# Refining a minibinder against a Sphingobacterium ankyrin repeat protein

The target is an ankyrin repeat domain-containing protein from Sphingobacterium, possibly just one domain of it.

Target sequence: MALTLKIKKTETALEALRRSEIQQVKEYYRTINIDKTDRLNRTLLMNAIIYGELELAKWAIKHHANINHQDTTGLSALHVAVEKNEFDFVSLMLHSGVRVDLQDRFGNTALWRAMMDNVDINIINLLIQYHADPDLKNNYGISARDLLNEENHNWPILINIFNEKNPAYH

Starting minibinder, 63 residues: MSEEKIEFLREFAEYYAGRQEKILISALDNIEKSSSDPEEKKEIREIKKFLKKFFREMRRLKK

Predicted complex (target, then binder):
Amino acid sequence: MALTLKIKKTETALEALRRSEIQQVKEYYRTINIDKTDRLNRTLLMNAIIYGELELAKWAIKHHANINHQDTTGLSALHVAVEKNEFDFVSLMLHSGVRVDLQDRFGNTALWRAMMDNVDINIINLLIQYHADPDLKNNYGISARDLLNEENHNWPILINIFNEKNPAYH
Amino acid sequence: MSEEKIEFLREFAEYYAGRQEKILISALDNIEKSSSDPEEKKEIREIKKFLKKFFREMRRLKK
């Protein structure tokens, strides 16, 4: 069936990506829409981040990947980059103009997930520098700021990040 | 809460079970205490009650 063949080709490219066979992945995506999604509605850009392929992620962006695409669970490339706890991917997404406050299926932003997973403080700071809204509530009324508390070992730094305006870099 | 809302809340709880559960409960406690809206307080209490029960059950299932 034609649908089965299309699924097989996309899944074969995903298998090549898992093995870091980057040229094979690029060859496939040169023949189709750069934003063709897999079974989880994930783009090449998202999968490049998932499998730790920074240069492939840059290549996808250069070829006009939709940086704001969201998968079946509402995750964007920025959410995935934060979940990986990898500063370079987060920096790439933010410098590429991603919408910083995209919300997943639970209403969680990348900043919300960064606070919940206690990722690298430099990632949290970078998100705030790019105007992530710490007061945007998820579907259950909880904002990223609500996850801040005195028992967090990073409390002194986090409180400064969340309360400091940042006018020097307008 | 509607059955659809309960299903999504269960998925949320499943995703965060065994992760910083205390932070979620503490955040809900603080929101409840600071709210001046009775309907918001009621909703937060329902969510908190659900999460506490769910996290307790998940701990019983782990050995």
């Amino acid at each position: 069936m034609a649908l089965t063949l299309k699924i097989k080709k996309t899944e074969t490219a995903l298998e090549a990506l898992r093995r870091s066979e980057i040229q094979q992945v690029k060859e496939y995506y040169r023949t189709i829409n750069i934003d063709k999604t897999d079974r989880l509605n994930r783009t090449l850009l998202m999968n490049a981040i998932i499998y730790g392929e920074l240069e492939l992620a840059k290549w996808a962006i250069k070829h006009h990947a939709n940086i704001n695409h969201q998968d079946t669970t509402g995750l964007s490339a920025l959410h995935v980059a934060v979940e990986k706890n990898e500063f370079d991917f987060v920096s790439l997404m933010l410098h590429s103009g991603v919408r910083v406050d995209l919300q997943d299926r639970f209403g969680n932003t990348a900043l919300w997930r960064a606070m919940m997973d206690n990722v690298d403080i430099n990632i949290i700071n970078l998100l705030i520098q790019y105007h992530a809204d710490p007061d945007l509530k998820n579907n259950y009324g909880i904002s990223a700021r609500d996850l801040l508390n005195e028992e967090n070992h990073n409390w002194p730094i986090l409180i400064n990040i969340f309360n400091e305006k940042n006018p020097a870099y307008h | 809460m509607s059955e659809e809302k309960i299903e999504f809340l269960r998925e949320f709880a499943e995703y965060y079970a065994g992760r910083q559960e205390k932070i979620l409960i503490s955040a809900l406690d603080n929101i409840e205490k600071s709210s001046s809206d009775p309907e918001e307080k009621k909703e937060i209490r329902e969510i908190k009650k659900f999460l506490k029960k769910f996290f307790r059950e998940m701990r019983r299932l782990k050995k």

The site combines target helices, which carry W112, R113, M116, D146 and L147, with loops that carry R105, F106, N108, K137, Y140 and I142. The binder's first helix lies along F106, W112 and Y140, its second runs from M116 to I142 and D146, and its third reaches K137 and Y140.

Each variant is built from the best design so far, the incumbent, and compared with it. All structures and binding outcomes here are computed, and none has been measured.

## 1. L9E and E40M

The variant with L9E and E40M shows greatly reduced predicted binding. In the starting design, binder L9 in helix 1 rests against target Y140, and binder E40 in helix 3 forms a salt bridge with target K137. The variant cannot be placed reliably on the target. Charging a hydrophobic contact or removing an ion pair could each be responsible, and both changes are discarded.

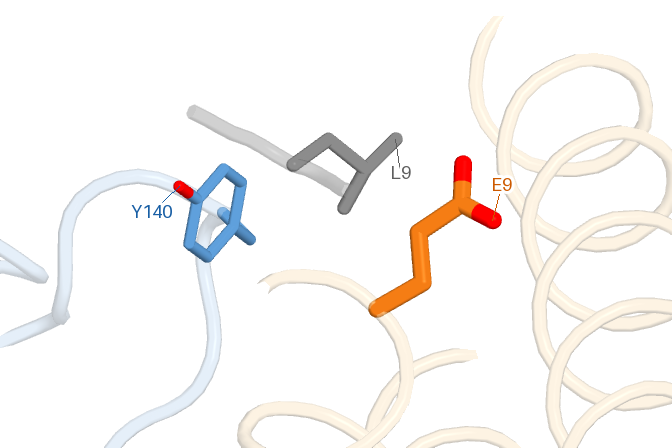
L9E beside target Y140, with the variant laid onto the earlier pose, the old side chain gray, the new one orange and target residues blue. Each close-up shows one of several predicted models, with close polar atoms joined by dashes; the text counts only contacts that most of the models share.

## 2. E40D

For E40D, the computed verdict is a large loss. Aspartate keeps the charge that pairs with target K137 but is one carbon shorter, and no dependable binding mode emerges. Reduced reach may matter in this particular design, though that is only an inference. E40 stays.

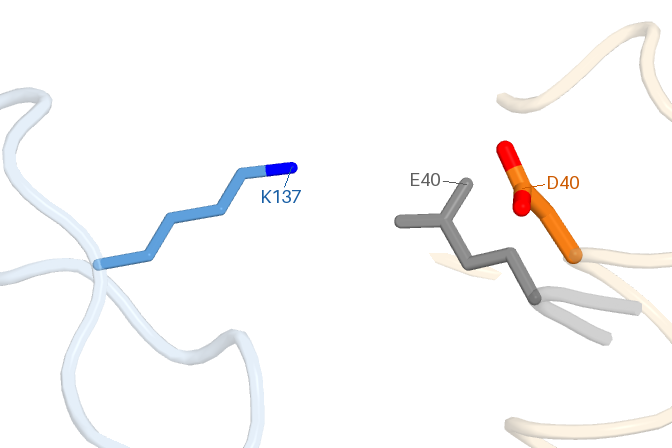
E40D on the binder, with target K137.

## 3. R19Q

Relative to the incumbent, R19Q is predicted to bind far worse. Binder R19 sits in the loop after helix 1 and makes no lasting contact with the target, yet with neutral glutamine the binder's placement becomes uncertain. The contacts do not explain this, although the lost positive charge is a candidate.

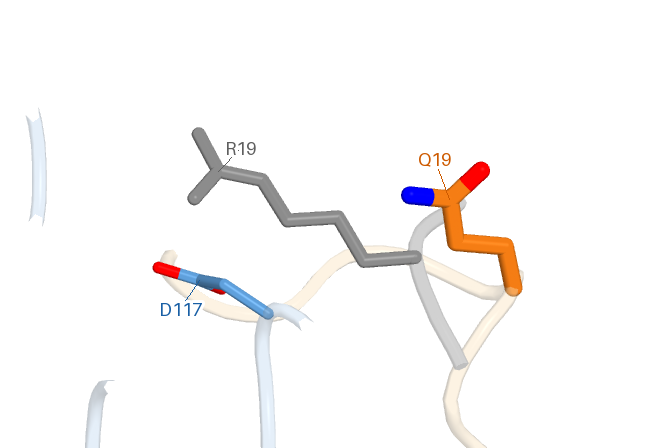
R19Q on the binder, with target D117.

## 4. R19K

Given R19K, the variant is expected to surpass the incumbent in binding. Where arginine has no steady partner, lysine just grazes target M116, too little to account for the gain. Taken with the glutamine result, this suggests that positive charge suits the loop. R19K is carried forward in the new incumbent.

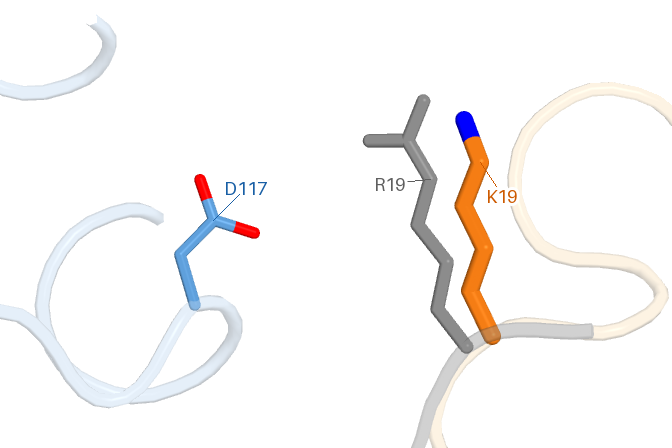
R19K on the binder, with target D117.

## 5. E11A and I31L

With E11A and I31L together, the variant is predicted to underperform the incumbent badly. Binder E11 in helix 1 pairs with target R105 and lies against F106, while binder I31 in helix 2 meets target I142 and D146. The variant has no reliable pose. Alanine cannot keep the salt bridge and leucine alters the packing shape, but this pair cannot separate the two effects.

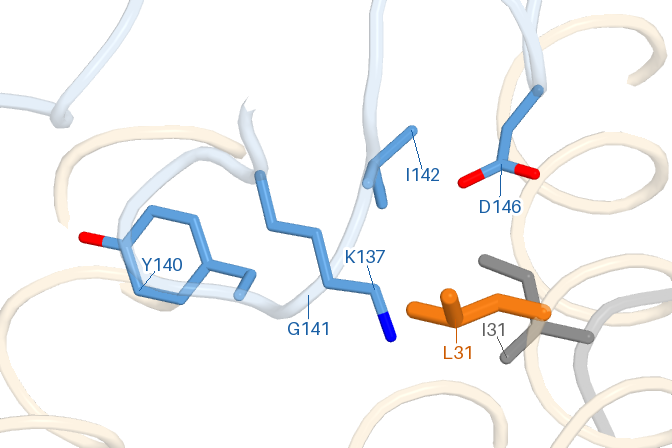
I31L, with the variant laid onto the earlier pose, among target K137, Y140, G141, I142 and D146.

## 6. L24R

The L24R variant shows sharply reduced binding in the prediction. Binder L24 in helix 2 nestles against target W112 and M116, and with arginine there, no convincing complex is found. A long, charged side chain probably fits poorly on this nonpolar patch, where it would have to shed water. Leucine stays.

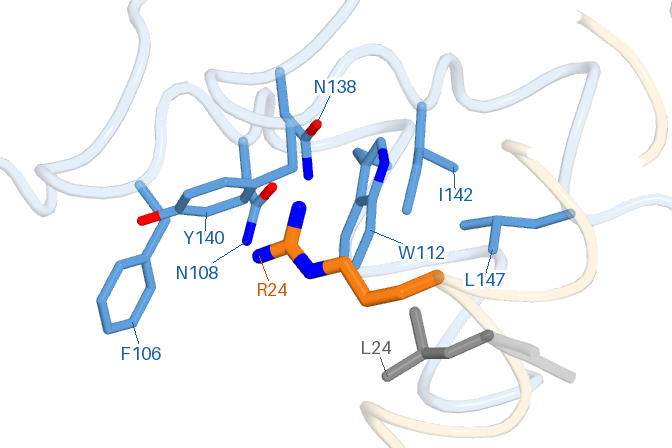
L24R, with the variant laid onto the earlier pose, among target F106, N108, W112, N138, Y140, I142 and L147.

## 7. I31L

For I31L alone, the computed verdict is a large loss. Leucine touches target I142 and D146 just as isoleucine does, but the salt bridge from binder E40 to target K137 disappears. Moving the side chain's branch point may shift the helices enough to disturb that pair. The incumbent keeps I31.

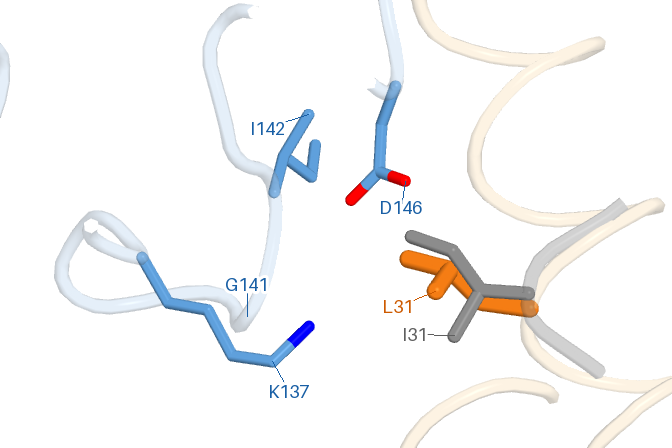
I31L with target K137, G141, I142 and D146.

## 8. Y16F

Relative to the incumbent, Y16F is predicted to bind much worse. Binder Y16 in helix 1 sets its ring against target W112 and M116 and forms a hydrogen bond with N108. Phenylalanine lacks the hydroxyl, and the variant finds no trustworthy pose. This incumbent may depend on the hydrogen bond, and it remains in place.

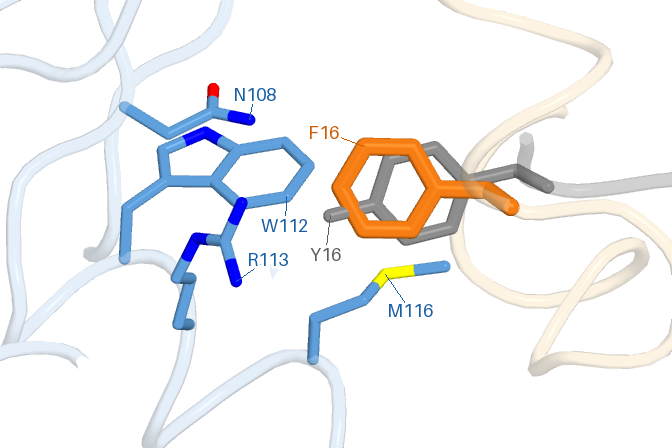
Y16F with target N108, W112, R113 and M116.

## 9. F8M and Y16F

Given F8M and Y16F, the variant is expected to bind better than the incumbent. In helix 1, binder M8 keeps the backbone hydrogen bond that F8 makes to target Y140 and adds packing against F106. Binder F16 stays against target W112 and M116 but gives up the bond to N108.

This variant differs from variant 8 only by F8M, so methionine makes the difference when F16 is present, perhaps because its flexible chain can settle onto F106. Its effect alone is untested. Both changes are carried forward.

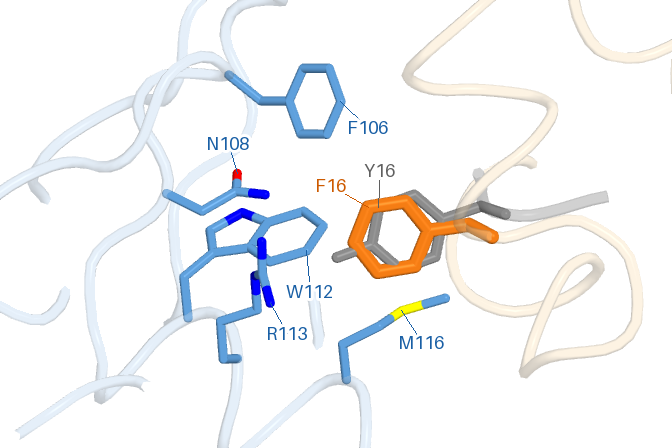
Y16F with target F106, N108, W112, R113 and M116.

## 10. F16Y and N30E

With F16Y and N30E, the variant stands far below the incumbent in predicted binding. Binder Y16 regains the hydrogen bond to target N108 and keeps W112 and M116, but neighbouring Y15 loses its packing against target R113. Position 30 in helix 2 has no stable contact before or after. The hydroxyl might displace helix 1, or the added charge might be unfavorable, so neither change can be blamed alone. Both are dropped.

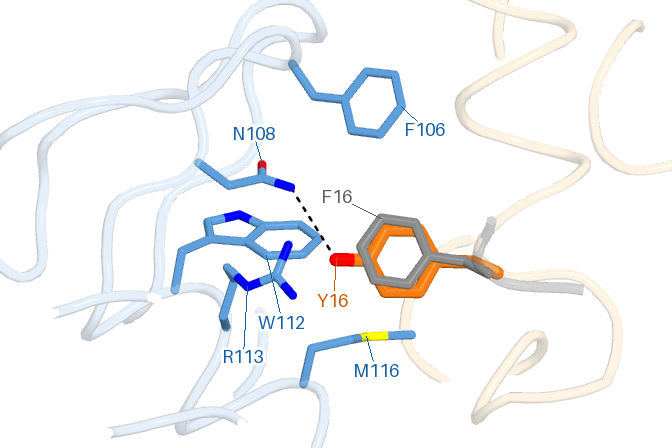
F16Y with target F106, N108, W112, R113 and M116.

## 11. Y15E

The Y15E variant shows improved predicted binding. Binder Y15 in helix 1 leans on target F106 and R113 and forms a hydrogen bond with the latter. Glutamate keeps the F106 contact and makes a salt bridge with R113. Elsewhere, binder K19 gains a bridge to target D117, while binder E40 loses its bridge to K137. Better charge pairing around the end of helix 1 plausibly outweighs that loss. Y15E joins the incumbent.

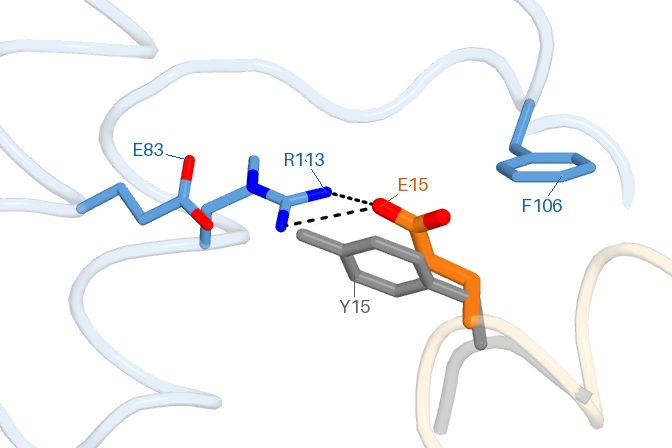
Y15E with target E83, F106 and R113.

## 12. F12L

For F12L, the modelled result is a large loss. Binder F12 in helix 1 sits among three target rings, F106, W112 and Y140. Leucine keeps F106 and Y140 but misses W112, and binder E15 loses touch with F106. New contacts from binder M8 to target R105 and from binder L9 to Y140, the latter a backbone hydrogen bond, do not compensate. This aromatic cluster seems to need a broad ring to fill it, and F12 stays.

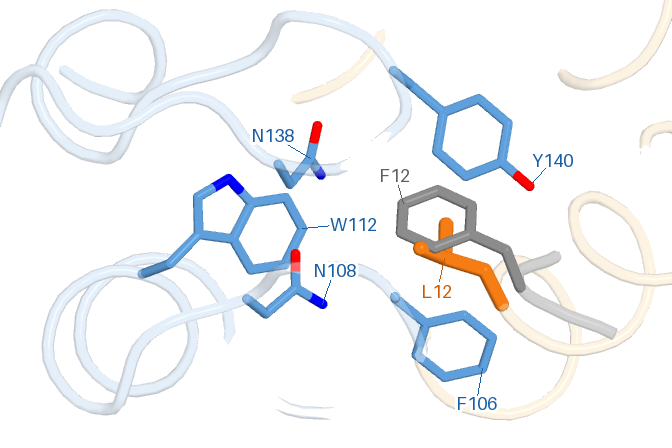
F12L with target F106, N108, W112, N138 and Y140.

## 13. I31L

Relative to the present incumbent, I31L is predicted to bind about the same. Both side chains again meet target I142 and D146. In variant 7 this change costs the bridge from binder E40 to target K137, but this incumbent already lacks it, which may explain the different outcome. A change's effect can depend on the design that receives it. I31 is retained.

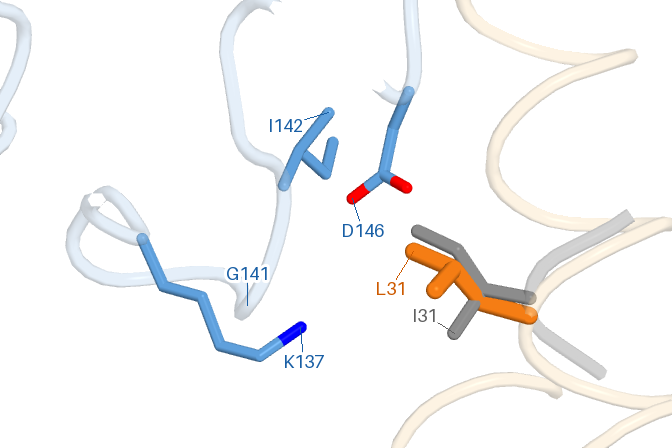
I31L beside target K137, G141, I142 and D146.

## 14. K19L

Given K19L, the variant is expected to fall short of the incumbent in binding. Binder K19 pairs with target D117, though it also lies near the like charge of R113. Leucine holds no contact. Binder Q20 also loses a hydrogen bond to the backbone of target M115, and binder I23 loses target N149, while the bridge from E40 to K137 returns. As with glutamine, removing the charge is costly, perhaps because it helps position the loop. K19 stays.

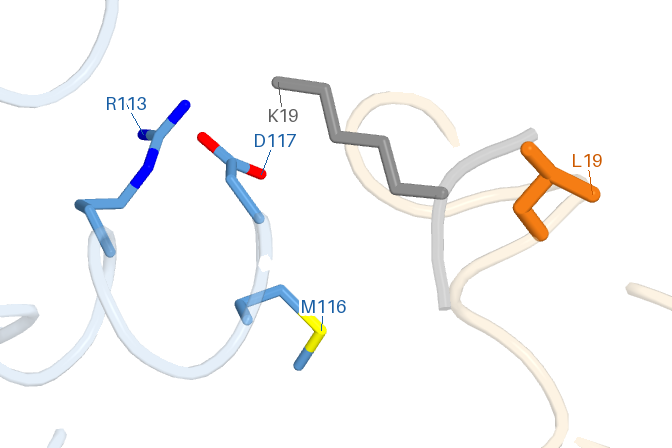
K19L with target R113, M116 and D117.

## 15. F12S

With F12S, the variant is predicted to trail the incumbent by a wide margin. The ring that contacts target F106, W112 and Y140 gives way to a small polar group, and the binder no longer has a well-defined placement. Together with the leucine result, this supports a need for aromatic bulk here. The change is discarded.

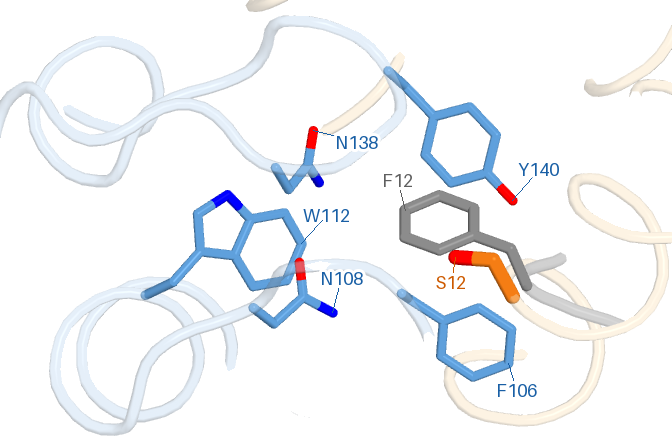
F12S with target F106, N108, W112, N138 and Y140.

## 16. K48R

The K48R variant shows essentially unchanged predicted binding. Neither lysine nor arginine at this position in binder helix 3 engages the target consistently, and the charge is conserved, so a neutral result is unsurprising. The incumbent keeps K48.

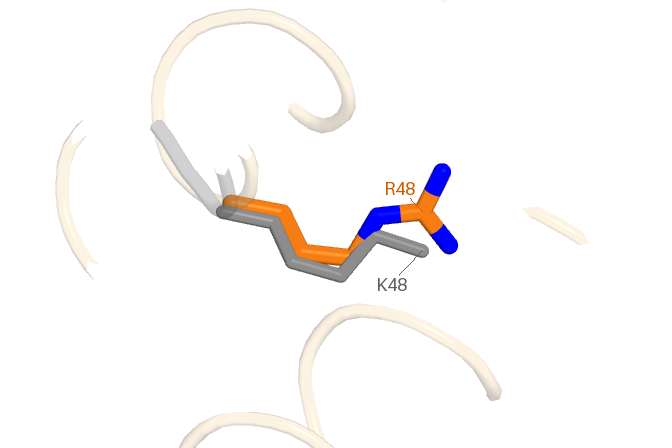
K48R, with no target residue close enough to be drawn.

## 17. E40K

For E40K, the computed verdict is neutral. In this incumbent, binder E40 only brushes target K137, and lysine puts a like charge near it at little apparent cost. The contrast with E40D in the starting design suggests that the interface has come to rely less on this position. E40 is retained.

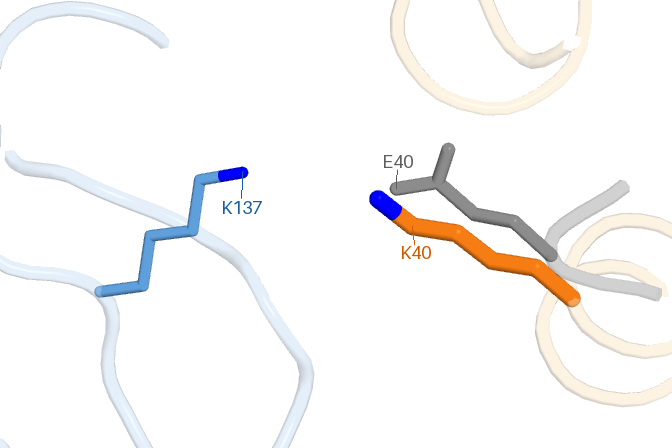
E40K on the binder, with target K137.

## The final design

The best design is variant 11, which carries F8M, Y15E, Y16F and R19K. It is predicted to bind far better than the starting design, and its interface is modelled with confidence.

Final sequence: MSEEKIEMLREFAEEFAGKQEKILISALDNIEKSSSDPEEKKEIREIKKFLKKFFREMRRLKK

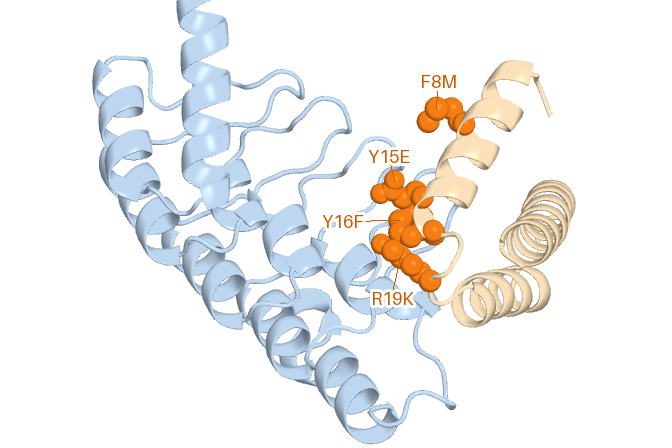
The whole final complex, with the target pale blue, the binder pale orange and the side chains that differ from the start as orange spheres.

## What this target wants from a binder

The predictions favor a hydrophobic center over target F106, W112, M116 and Y140. On the binder, that means phenylalanine at 12, leucine at 24, and methionine at 8 together with phenylalanine at 16. Binder L9 and I47 add packing on Y140, while I23, A27, L28 and I31 extend the contact along helix 2, although of these only I31 is tested alone.

Around that center, they favor complementary charges: glutamate at 15 for target R113 and lysine at 19 for target D117. Binder E11 pairs with target R105 and binder Q20 bonds to the backbone of M115 and M116, but their separate contributions are unknown. Positions 40 and 48 tolerate the changes tried in the final design.

The predictions argue against shrinking F12, putting arginine at 24 or removing the positive charge at 19. They also discourage assuming that a conservative change is harmless, since Y16F and I31L each fare very differently depending on the rest of the binder.